# Fitting an antibody to an IS150 helix-turn-helix protein

This site asks a binder to satisfy mixed chemistry in a small space: acidic and basic side chains share one helix, next to glutamines, hydrophobic residues and the backbone of a short turn. The target is a bacterial insertion element IS150 InsJ-like helix-turn-helix domain-containing protein.

Target sequence: MEESGGRRTRDKEQELARERALVILRVRSGAMTAKQGAQALGVSRKTYYQWEERALKAMALALENRVAGRPCVSTDEEKETLRQRIRELEKKLDLAEKALEVKELLAAYEEFRDRGTKKNRRIGKKR

Starting antibody Fv: VH: EVQLVESGGGLVQPGGSLRLSCAASGFTVSDYRISWVRQAPGKGLEWVASINPGEDDTDYADSVKGRFTISADTSKNTAYLQMNSLRAEDTAVYYCARVREGYNDLDLWGQGTLVTVSS VL: DIQMTQSPSSLSASVGDRVTITCRASQDILRKLAWYQQKPGKAPKLLIYSASSLESGVPSRFSGSGSGTDFTLTISSLQPEDFATYYCQQAYFRPYTFGQGTKVEIK

Here is the predicted structure of the unmutated complex.
Amino acid sequence: MEESGGRRTRDKEQELARERALVILRVRSGAMTAKQGAQALGVSRKTYYQWEERALKAMALALENRVAGRPCVSTDEEKETLRQRIRELEKKLDLAEKALEVKELLAAYEEFRDRGTKKNRRIGKKR
Amino acid sequence: EVQLVESGGGLVQPGGSLRLSCAASGFTVSDYRISWVRQAPGKGLEWVASINPGEDDTDYADSVKGRFTISADTSKNTAYLQMNSLRAEDTAVYYCARVREGYNDLDLWGQGTLVTVSS
Amino acid sequence: DIQMTQSPSSLSASVGDRVTITCRASQDILRKLAWYQQKPGKAPKLLIYSASSLESGVPSRFSGSGSGTDFTLTISSLQPEDFATYYCQQAYFRPYTFGQGTKVEIK
């Protein structure tokens, strides 16, 4: 049963979610460590990584090229079919999410650190 | 009823030791981070230490690091603050408080226990 | 460590006055800020968490606002039971430091 102030509760939940997203982005950009991110979110480090993974999956899903949408009021059977399609798409998203994560992390680190030595190229050349 | 009750305060000489207890009732202490906060007479609040018993995770203020040790005994539903090498500036009322998961505010406080380091 | 600075350190006000207390963080803490009320001889009591969320059982005349580094506690119409010391606390990174307090006194 909704307690008093149900609309205020929903608004606060949205604000909390936005705040959590900002913390995750600050960790991913290098502005804070994962330990600090867990502290700011008030959770364990294990929970932090679980939330981070969930957030990145959702972000990747939102950034896919989408088919032109049609508003749809669905029955429970139609919702079950859509849920099955979502589960299938989530499996495909796993690989895409990792690729995006690696590219963003490497770009951020390389731009601000001395990766210009190209040691890996020199080492790989000999053999 | 959900509450925290501190005990173990008293008068101690400089260099001495004292152990404070923070007994929880109405909730399981291992489900929460527990903090100690102190207040010197006539002064403001100072965070001292915290523990998350479920993760064996502790933190200390610089002013007490190396001298104070926070611990918990989940079978007794109690957190402890072991205070060694006490100094006059450690004189304060010591509160224990429960940290609300996700928000980090202190939503439940004990009544406090007074520690007086003589002189 | 994140320093929290409250202003003013004390104030005098009459019943019915609108009272505003500010708290400034030394760095961006998002909305990870709590406000506490403490009366002499008593433990602190939580009023506001997450900058603006009112704790259950706290009168609606109390409100909080702000984000980032600048935060405000407002009492819209001061009551006799509101004469107390108020503390802010950042809830962003450990150590979760407190402001130095603001004493609200009877004029």

The structures are predictions, and every effect comes from comparing computed interfaces, with nothing measured. Binder residues are marked HC (heavy chain) or LC (light chain) and numbered sequentially along each chain; unmarked residues are the target's. Each variant is compared with the parent, the best design so far.

## 1. LC F93L

LC F93L, in CDR-L3, scores above the starting design and becomes the parent. The phenylalanine lies against M32, Q36 and A40; leucine keeps the first two and gives up A40. A smaller, branched hydrophobe may simply fit this surface more comfortably.

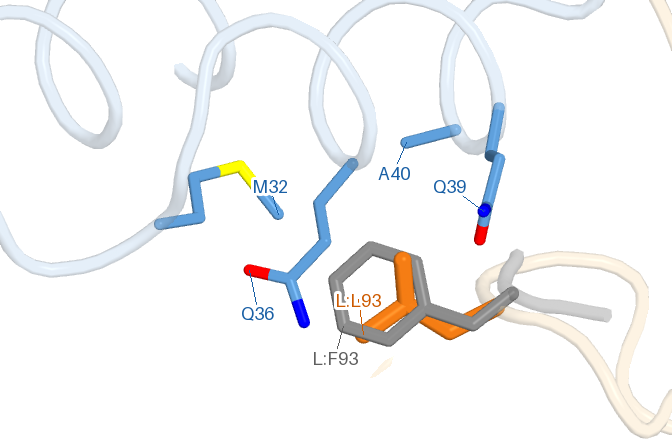
LC F93L near M32, Q36, Q39 and A40, with the old side chain gray, the new one orange and target residues blue. Dashes in these pictures mark polar contacts in a single prediction; the text counts only contacts that most of the models share.

## 2. LC L93N

LC L93N is predicted to be harmful, so leucine stays. Asparagine hydrogen-bonds to Q39 and the Q36 backbone but leaves M32, and HC G102 loses its backbone bond to G42. The new polar contacts apparently do not repay these losses.

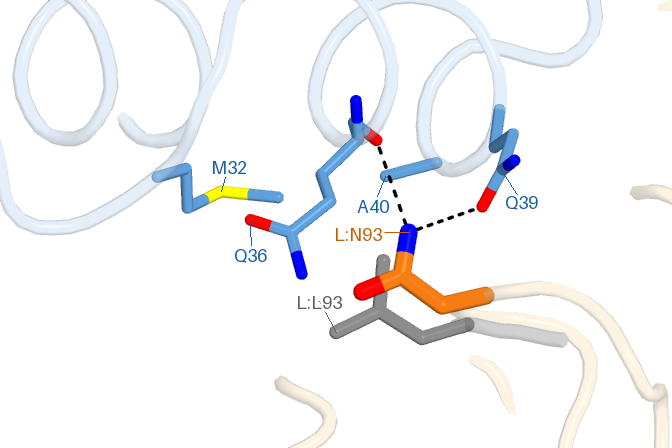
LC L93N beside M32, Q36, Q39 and A40.

## 3. LC Y92W

LC Y92W scores level with the parent and is not kept. Both rings cover M32 and A40, with the same backbone bond to A40. Tryptophan trades tyrosine's hydrogen bond to R26 for packing against V23. Elsewhere, bonds form to K12 and A40 while LC R31 lets go of E19, and the changes seem to balance.

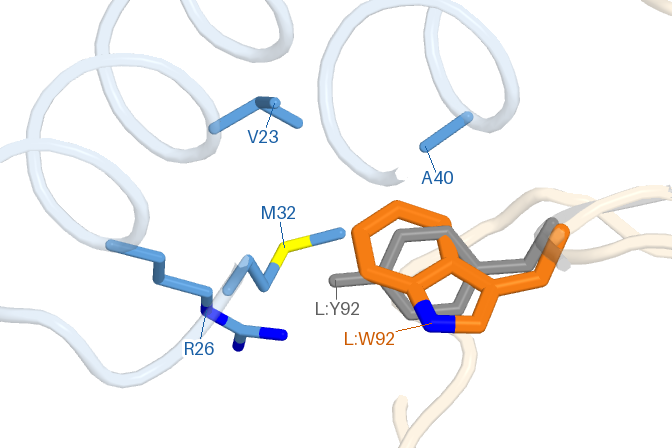
LC Y92W among V23, R26, M32 and A40.

## 4. LC D28S, R94K and Y96V

Together, LC D28S, R94K and Y96V score far below the parent and are dropped. The CDR-L1 salt bridge from LC D28 to R26 disappears, LC K94 rests on Q39 without the former backbone bond, and LC V96 loses tyrosine's marginal touch there. The pose shifts. The salt bridge is a plausible culprit, but no edit is isolated.

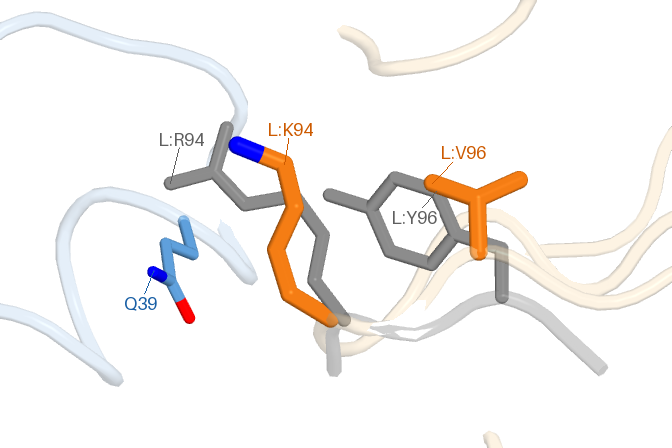
LC R94K and Y96V near Q39.

## 5. LC R31K

LC R31K, in CDR-L1, is predicted to be harmless but brings no gain, so arginine remains. Lysine preserves the salt bridge to E15 while losing the packing and backbone bond to E19. Either long cation seems to serve about equally.

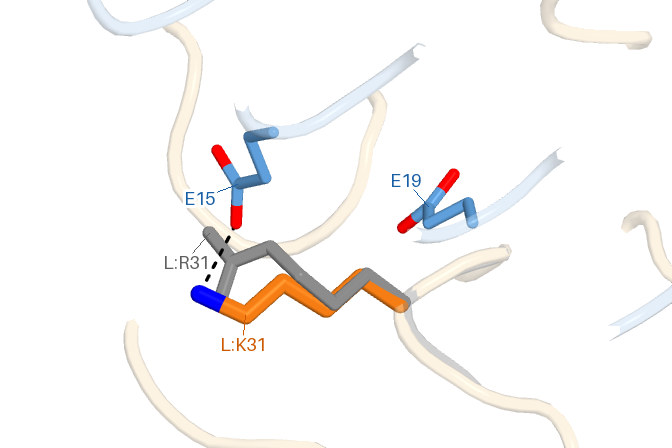
LC R31K beside E15 and E19.

## 6. LC R94S

With LC R94S, the design scores about the same, and the parent stands. Arginine lies against Q39 and bonds to it through the backbone, whereas serine only grazes it. HC D59 picks up a bond to Q39, perhaps compensating, although LC L30 leaves R26 and LC Y92 loses its backbone bond to A40.

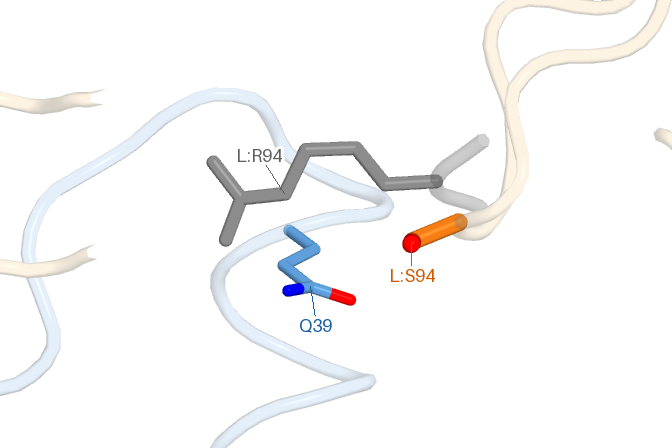
LC R94S next to Q39.

## 7. LC R94Q

LC R94Q makes no appreciable predicted difference and is set aside. Glutamine keeps the packing on Q39 and hydrogen-bonds through its side chain in place of the backbone. Taken with serine, this suggests that the position needs no positive charge.

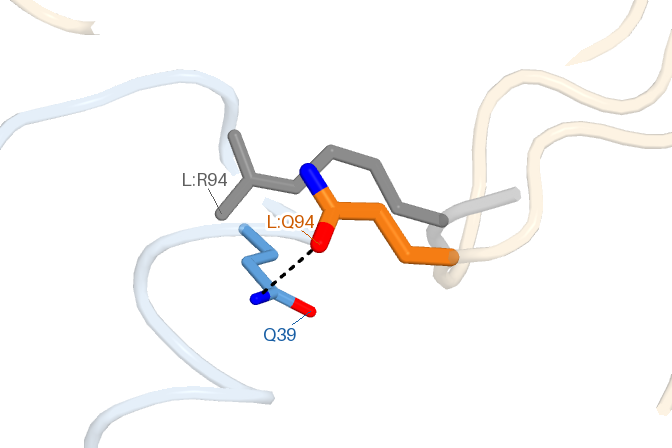
LC R94Q next to Q39.

## 8. HC E55D

HC E55D, in CDR-H2, scores on a par with the parent, which retains glutamate. The shorter aspartate scarcely reaches S44, where glutamate packs, so that contact probably contributes little.

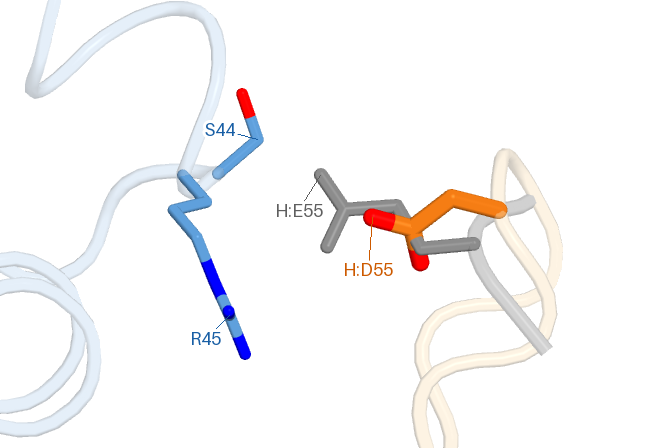
HC E55D near S44 and R45.

## 9. LC R31S

LC R31S is predicted to be helpful and is carried forward. Serine gives up the E15 salt bridge and the packing on E19, but keeps the backbone bond to E19 and adds one from its hydroxyl. LC S50 also gains bonds to K12, while LC L30 leaves R26. A short donor close to the carboxylate may be worth more than a flexible ion pair.

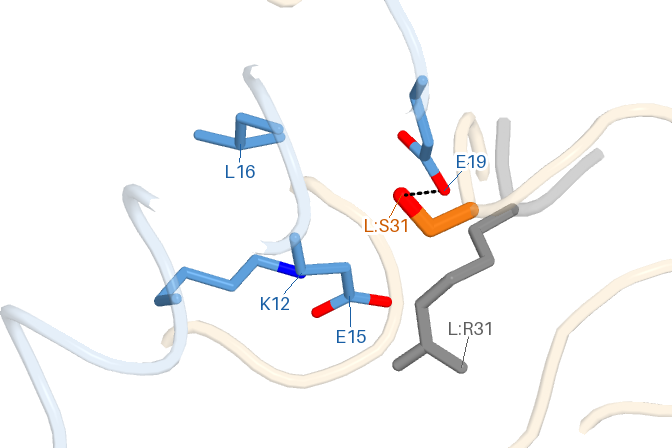
LC R31S facing K12, E15, L16 and E19.

## 10. LC L30F, S31R and K32L

The combination of LC L30F, S31R and K32L scores far below the parent and is discarded. In the parent, LC L30 and S31 engage E19, and LC K32 bonds to the A40 backbone, which a leucine side chain cannot do. The variant cannot be placed reliably, so its contacts offer no explanation.

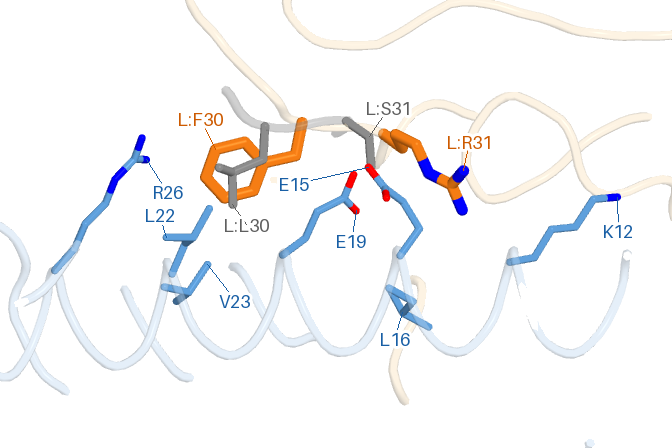
LC S31R and L30F near E15, E19, L22, V23 and R26.

## 11. HC N104D, LC D28Y and LC S31K

HC N104D with LC D28Y and S31K is predicted to be very harmful, leaving the parent in place. Its position on the target is uncertain. The edits remove an amide that bonds to the Q39 backbone, the acid paired with R26 and the hydroxyl bonded to E19; any of these could matter.

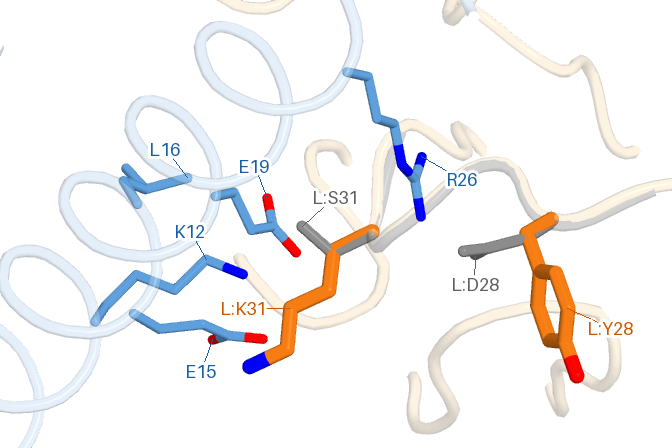
LC S31K and D28Y, laid onto the parent's pose, near E15, E19 and R26.

## 12. HC G102Y, HC Y103H and LC S50T

HC G102Y, HC Y103H and LC S50T jointly score above the parent, and all three are kept. In CDR-H3, HC Y102 retains the backbone bond to G42 and adds a ring against V43 and W51. HC H103 largely withdraws from L16, which LC T50 in CDR-L2 now covers while keeping its backbone bond to K12. The pose shifts, and LC S52 bonds to K12 and HC E55 to S44. Added hydrophobic burial is a likely explanation, though no single edit can be credited.

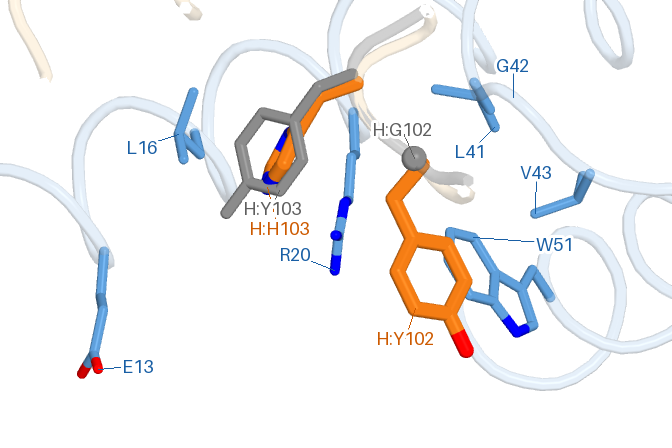
HC G102Y and Y103H near L16, G42, V43 and W51.

## 13. LC S31R

LC S31R scores below the new parent and is rejected. Arginine lies along E15 and E19 and keeps the backbone bond, but the hydroxyl's bond is gone. The pose moves and LC T50 loses both K12 and L16, suggesting that the long side chain disturbs its neighbours' fit.

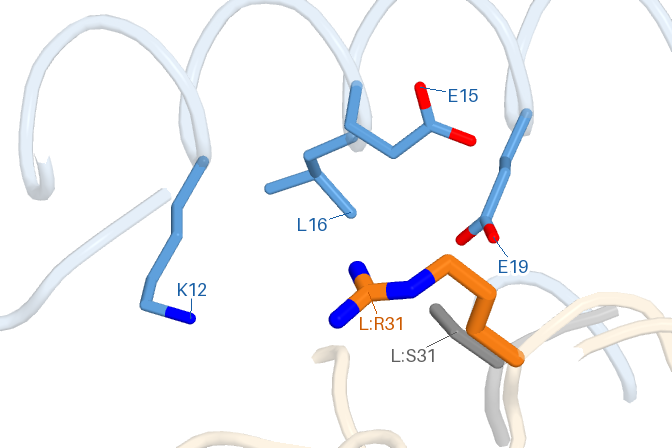
LC S31R facing K12, E15, L16 and E19.

## 14. LC S31A

LC S31A is predicted to be harmful, so serine stays. Alanine keeps only the backbone bond to E19, and contact with L16 passes from LC T50 to HC H103. Small size alone seems insufficient, which points to the hydroxyl.

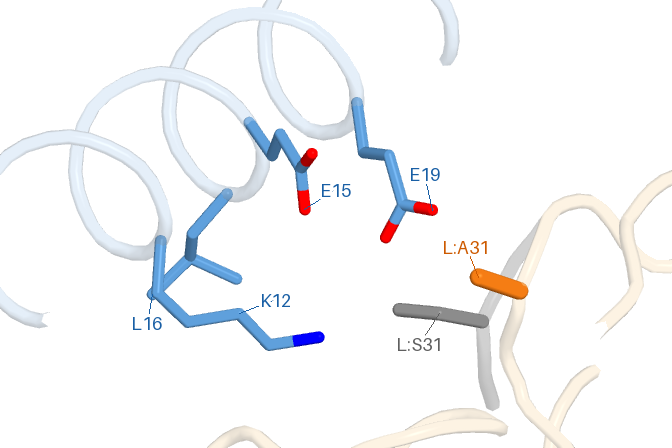
LC S31A facing K12, E15, L16 and E19.

## What the target wants

The best design is variant 12, carrying LC F93L, R31S and S50T with HC G102Y and Y103H. It scores far above the start, with a confidently predicted interface.

Final sequence: VH: EVQLVESGGGLVQPGGSLRLSCAASGFTVSDYRISWVRQAPGKGLEWVASINPGEDDTDYADSVKGRFTISADTSKNTAYLQMNSLRAEDTAVYYCARVREYHNDLDLWGQGTLVTVSS VL: DIQMTQSPSSLSASVGDRVTITCRASQDILSKLAWYQQKPGKAPKLLIYTASSLESGVPSRFSGSGSGTDFTLTISSLQPEDFATYYCQQAYLRPYTFGQGTKVEIK

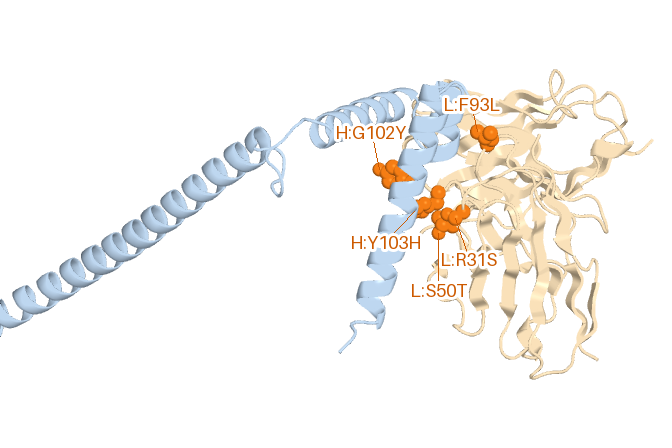
The final complex, with the target pale blue, the binder pale orange and side chains that differ from the start as orange spheres.

The predictions favor a short hydroxyl at LC 31 for E19, leucine at LC 93 against Q36, and an aromatic at LC 92 over M32 and A40. As a set, they also favor HC Y102 on V43 and W51, LC T50 on L16, and HC H103. Backbone bonds from LC 92 to A40 and HC 102 to G42 complete this core, while LC 94 and HC 55 tolerate the polar replacements tried.

They argue against a long cation or alanine at LC 31 and asparagine at LC 93. The acid at LC 28 for R26 and the donors at LC 32 and HC 104 for the target backbone look worth preserving, although they were altered only in combination with other edits.